The target is the addiction module antidote protein from Sphingobium, possibly just one domain of it: MMTIELTRFDAAAYLTEAEDQADLLAEALATGDVHVITQAIGIVARAHGMTELAQETGIKRQQLYRVLGPEGNPTLGTMLKLLPALGLRMRIEAAA

The starting binder is a nanobody, numbered sequentially along its chain: QVQLQESGGGLVQAGGSLRLSCAASGTIDKILLMGWYRQAPGKERELVAGIISKSVPIYADSVKSRFTISRDNAKNTVYLQMNSLKPEDTAVYYCAASDLRSNRIQYWGQGTQVTVSS

In silico complex, binder last:
Amino acid sequence: MMTIELTRFDAAAYLTEAEDQADLLAEALATGDVHVITQAIGIVARAHGMTELAQETGIKRQQLYRVLGPEGNPTLGTMLKLLPALGLRMRIEAAA
Amino acid sequence: QVQLQESGGGLVQAGGSLRLSCAASGTIDKILLMGWYRQAPGKERELVAGIISKSVPIYADSVKSRFTISRDNAKNTVYLQMNSLKPEDTAVYYCAASDLRSNRIQYWGQGTQVTVSS
């Protein structure tokens, strides 16, 4: 018989270095999957601090939880506000 | 869904080494965490090591420097190299996986016993 256990895991607690956060985002972006990408951004945002992020971007805290939640799909405009506040920037590289 | 198949457990003397493997199959394209938890008798299941996404390793403090996690992305398999084993490492080791959407571990392997004798 398989026992179902509810074991919590919050990746934000472990991704405190900007390089690790950037690596997660790069890997997520490479999937091309909006749900994977949104979850990765959400993890990095929670590692930064949602209250601080809201203050820095001017996006209401409740709105941040919504756009970065399980059903979220942040717009490109939202992404352009979030990434600099997280100490990150987007680069485009040519595919090989 | 996702199936996890562990191997590599066993009995080893203190100071020895073991390597655990966990192969993932099924709908694995959304998985953001693969790793290992362990549970000793009478204790709660605790994180040992994991890889977030494809390349970001994390470790419990108690195993840092002794254990190394790695991933073969082509085989969707994670490995836990356990060196300098101590009797307190004795536990059932469980492969774990999650898409991290609910901040929970979603999938578990059957567990493999690791026993370290003094």

The site on the target combines a loop, L6 to D10, with helical residues that include Y14, D20, L24, E27, V36, Q39 and I43. The nanobody's CDR3 pairs backbone to backbone with that loop, CDR2 lies against the stretch from F9 to E27, and CDR1 reaches F9, D33 and V36. All structures and binding effects described here are computed, and none has been measured. Each mutant is compared with the parent, meaning the best design up to that point.

R101->Y leaves predicted binding about the same. The CDR3 arginine rests on target Q39 and hydrogen bonds to the backbone of P70. Tyrosine gives up that bond but adds contact with target V36 and I43, apparently an even trade.

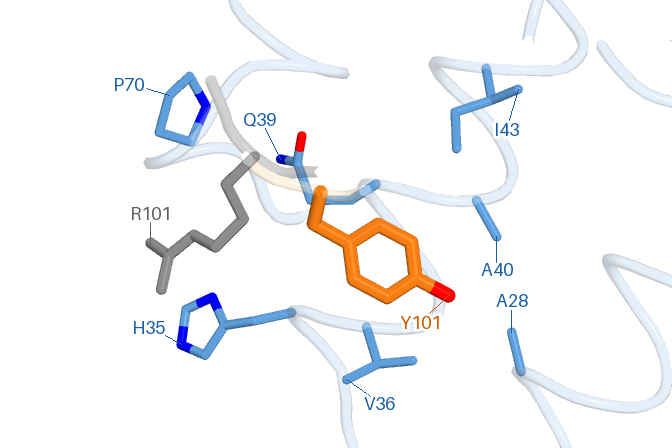
R101->Y near target V36, Q39, I43 and P70, with the old side chain gray, the new one orange and target residues blue. Only one of the repeated predictions is pictured each time, with dashes for its possible hydrogen bonds; the text follows the consensus of the predictions, so the two can differ.

S53->D/L100->P/R101->I is a far poorer predicted binder, with no reliable docked model. In the parent, CDR2's S53 grazes target L24 and E27, while CDR3's L100 covers F9 and I43. Aspartate could repel E27, and proline could distort CDR3, but their effects cannot be separated from the loss of R101.

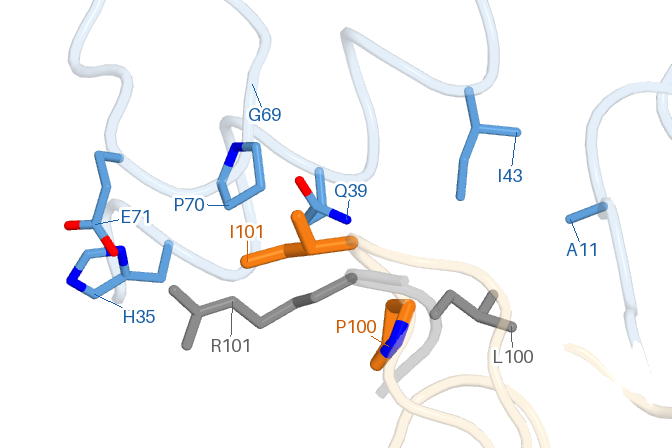
L100->P/R101->I overlaid on the parent's pose, near target Q39, I43 and P70.

R101->F makes little computed difference. The ring lies against target H35, V36 and Q39, and a backbone hydrogen bond to Q39 replaces the bond to P70. Binder K54 also gains a salt bridge with E27. In this parent, the charge at 101 seems dispensable.

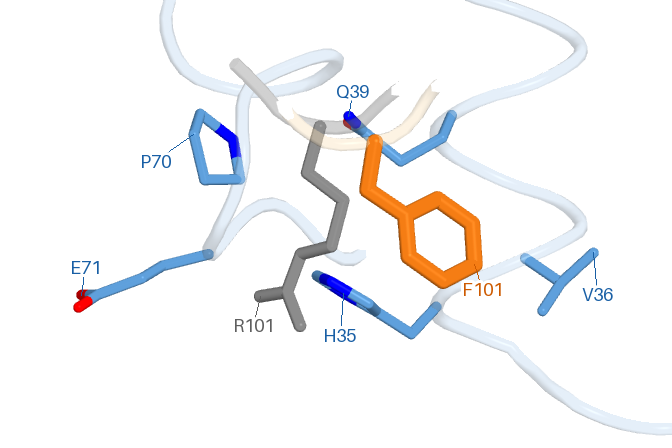
R101->F beside target H35, V36, Q39 and P70.

L33->F is predicted to improve binding. Both side chains at this CDR1 position meet target F9, but a larger, aromatic one plausibly fits it more closely. Binder L32 gains target E27 and A28, and binder I52 reaches Y14 as L47 leaves it. This mutant becomes the parent.

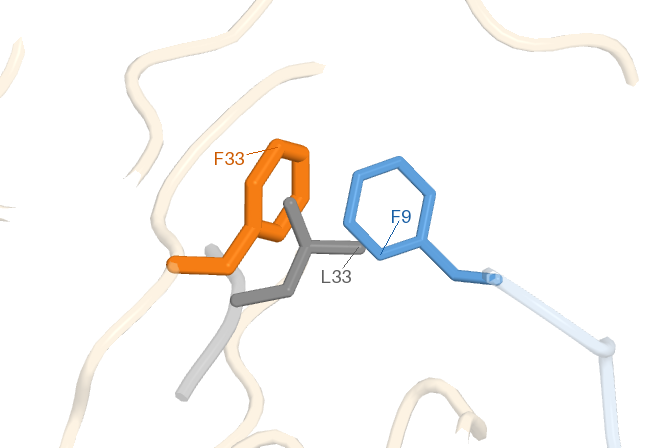
L33->F against target F9.

F33->S/L100->Y is computed to be unfavorable. Serine still touches target F9 but offers little nonpolar surface. Tyrosine at 100 reaches target L24, A28, V36 and A40 while giving up F9, I43 and the backbone bond to Q39. Together they may leave F9 poorly covered.

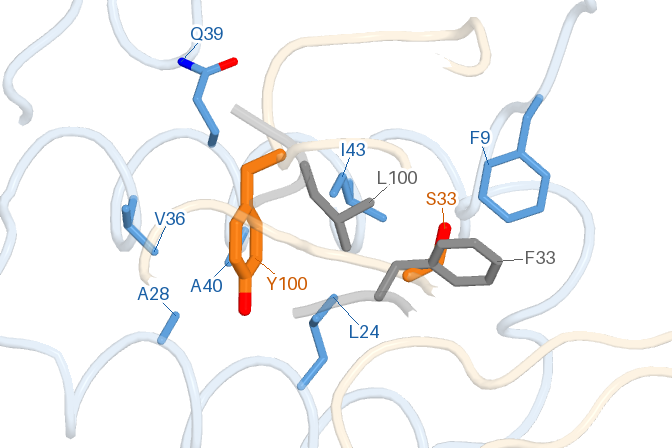
F33->S/L100->Y among target F9, L24, V36 and I43.

With S53->D/I105->Y, predicted binding is much weaker. Aspartate keeps contact with target L24 but brings a negative charge close to E27. In CDR3, I105 lay against target T7 and F9 and paired with the T7 backbone; tyrosine touches only L6, and the binder shifts. Both repulsion and lost pairing could contribute.

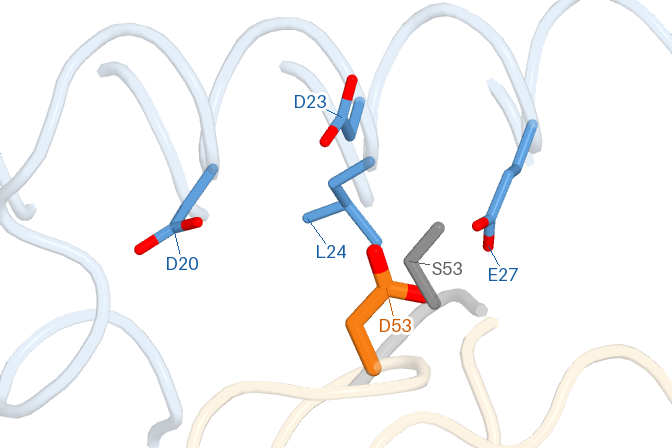
S53->D near target L24 and E27.

V56->I has essentially no effect on predicted binding. The longer CDR2 side chain keeps target D20 and exchanges L15 for D23 and L24. Binder S55 gains a hydrogen bond to E27, but L32 loses L24 and E27, so gains and losses may cancel. The parent keeps valine.

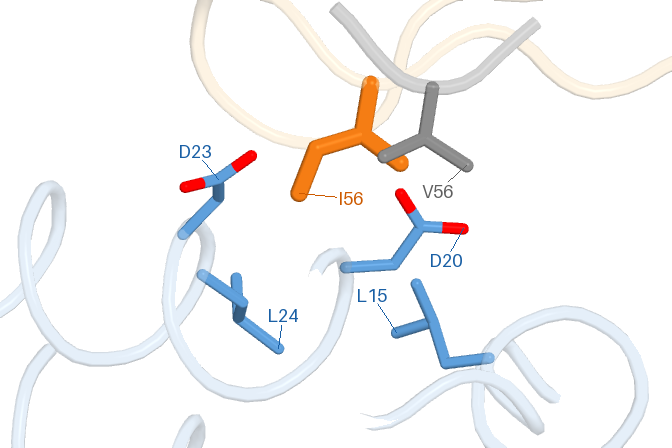
V56->I among target L15, D20, D23 and L24.

I58->L/L100->P/N103->G is predicted to impair binding severely. In CDR2, L58 retains target Y14 but loses F9. Proline at 100 abandons F9 and I43. Glycine at 103, also in CDR3, loses the backbone pairing with F9 and the asparagine's hydrogen bonds to Q39 and R46. The binder is displaced, perhaps because every substitution withdraws from F9.

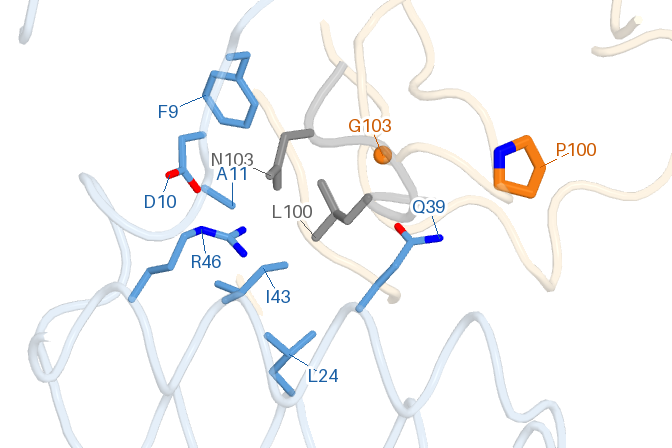
L100->P/N103->G near target F9, Q39, I43 and R46.

L32->V/F33->S is computed to be strongly unfavorable, and its placement on the target is uncertain. The parent's L32 spans target L24, E27, A28 and V36, while F33 covers F9. Shrinking both probably removes too much hydrophobic surface from CDR1.

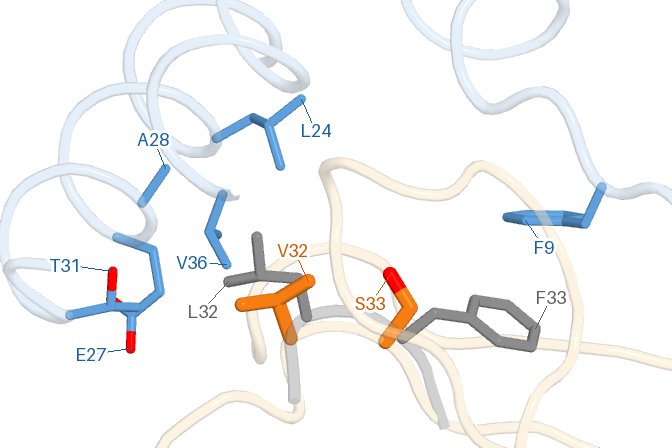
L32->V/F33->S overlaid on the parent's pose, near target F9, L24, A28 and V36.

K30->N/R104->K is a poorer predicted binder. Neutral asparagine in CDR1 keeps target V36 but cannot maintain the salt bridge with D33. In CDR3, R104 lay along target L6 and R8 despite sharing R8's charge, whereas lysine only brushes the loop. Either loss could matter.

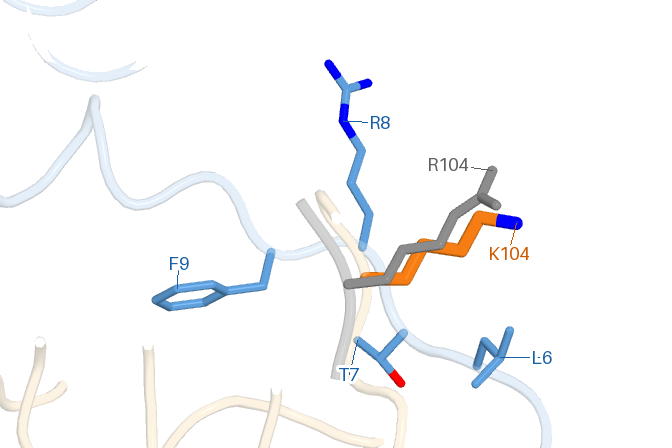
R104->K beside target L6, T7, R8 and F9.

R101->F, now on the F33 parent, is predicted to impair binding. The ring touches target H35 and Q39, but the backbone hydrogen bond to Q39 disappears, and binder L32 loses L24, A28 and V36. A substitution that was neutral in one parent can be costly in another.

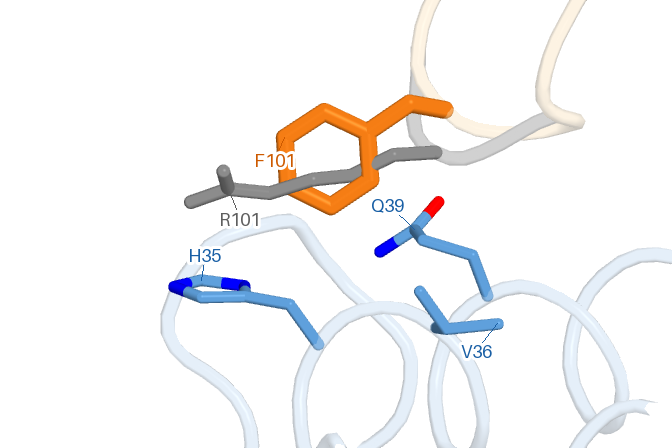
R101->F near target H35, V36 and Q39.

For S53->K/I105->L, predicted binding is far weaker, and no dependable pose emerges. Lysine might complement target E27, but it may be too long for serine's place against L24. Leucine lacks isoleucine's beta branching, which may support the extended backbone pairing with target T7. Neither explanation is tested alone.

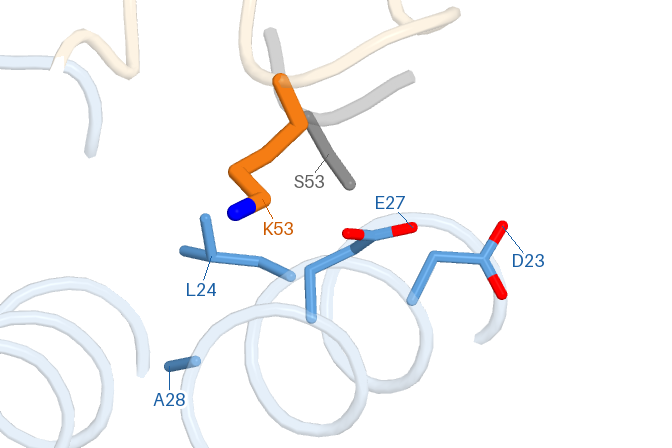
S53->K near target D23, L24, E27 and A28.

K30->R is computed to be unfavorable. Although the charge is conserved, arginine settles against target H35, giving up V36 and the salt bridge with D33. A positive charge here seems useful only if it reaches its partner.

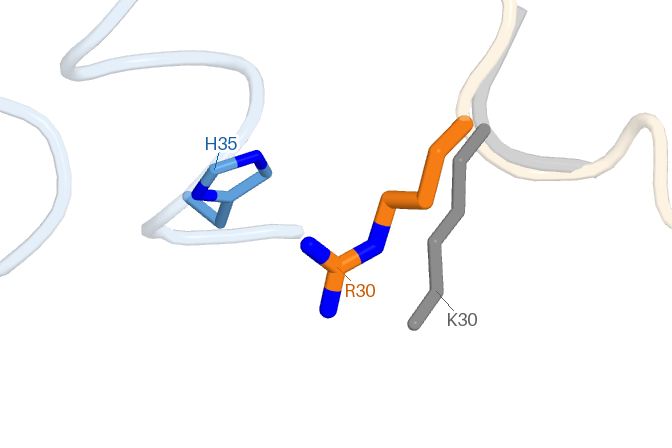
K30->R beside target H35, with the parent overlaid on the mutant's pose.

K54->L/V56->I/R104->Y is a better predicted binder. In CDR2, L54 trades the salt bridge with target E27 for a backbone hydrogen bond while still resting against it, and S55 also bonds to E27. I56 covers target L15, D20, D23 and L24. Y104 keeps L6 and R8 and hydrogen bonds to R8, replacing a like-charge pairing.

Relief of that repulsion is a plausible contributor, though the credit belongs to the set, and V56->I alone was neutral. Binder L32 loses L24, E27 and A28, so those contacts appear dispensable. All three substitutions enter the parent.

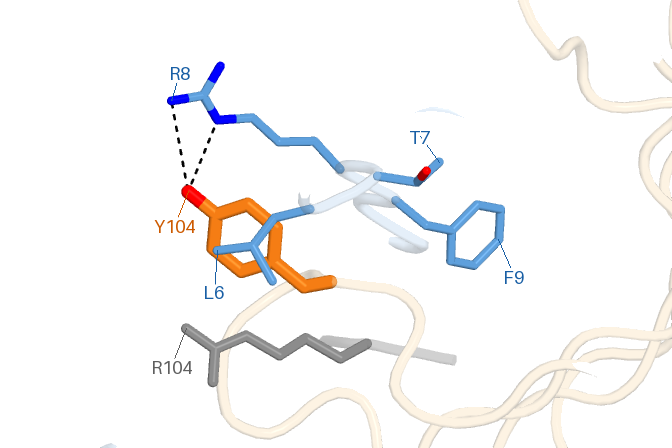
R104->Y alongside target L6, T7, R8 and F9.

N103->I leaves predicted binding roughly unchanged and is not kept. Isoleucine loses the hydrogen bond to target R46, keeps D10 and adds contact with R8. The backbone pairing with F9 survives, which suggests that it matters more than the asparagine side chain.

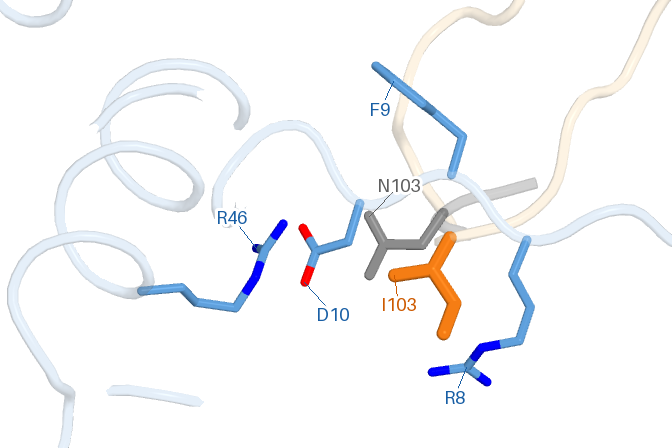
N103->I near target R8, F9, D10 and R46.

With K30->R/L100->Y, predicted binding is stronger. This time arginine keeps the salt bridge with target D33 while lying against H35 and V36. Tyrosine leaves F9 but spreads across target L24, V36, Q39, A40 and I43, and binder N103 loses its bond to R46.

Both substitutions appeared earlier in poorer predicted binders. Here F33 remains to cover F9, which may free position 100 to fill the surface between the helices, although the separate contributions are unknown. Both are kept.

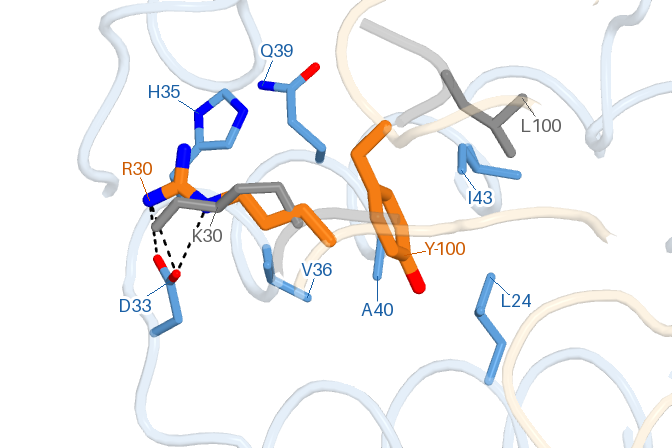
K30->R/L100->Y among target L24, D33, H35, V36, Q39, A40 and I43.

The best design overall carries K30->R/L33->F/K54->L/V56->I/L100->Y/R104->Y. It is a far better predicted binder than the starting nanobody, and its interface is modelled with confidence: QVQLQESGGGLVQAGGSLRLSCAASGTIDRILFMGWYRQAPGKERELVAGIISLSIPIYADSVKSRFTISRDNAKNTVYLQMNSLKPEDTAVYYCAASDYRSNYIQYWGQGTQVTVSS

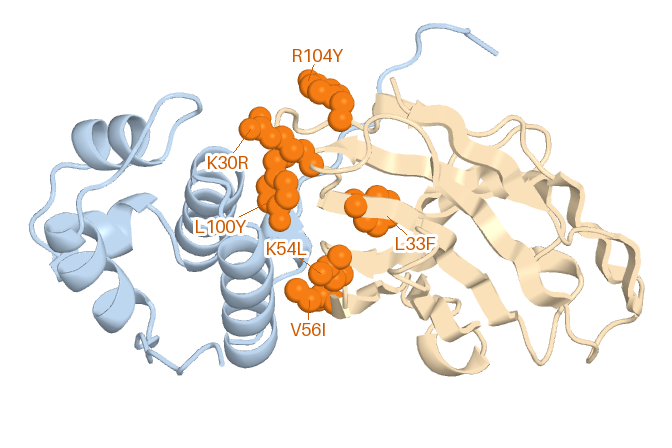
The final complex, with the target pale blue, the binder pale orange and the side chains that differ from the start as orange spheres.

Against this target, the predictions favor hydrophobic cover for F9, supplied by an aromatic residue at binder position 33 together with I52, I58 and I105. They also favor CDR3 backbone pairing with target T7 and F9, through I105 and either asparagine or isoleucine at 103. The best design places tyrosine at 100 across the nonpolar helical surface, an uncharged tyrosine at 104 beside target R8, and a positive residue at 30 that reaches target D33. Its CDR2 offers hydrogen bonds to target E27 from positions 53 to 55, with aliphatic side chains at 54 and 56.

The predictions disfavor mutants that shrink the CDR1 hydrophobes, put a charge at 53, put proline at 100 or replace I105, although these changes were seen only in combinations. Aromatic residues at 101 bring no computed gain. Finally, each substitution needs judging in its own parent, since the same side chain can make different contacts as its neighbors change.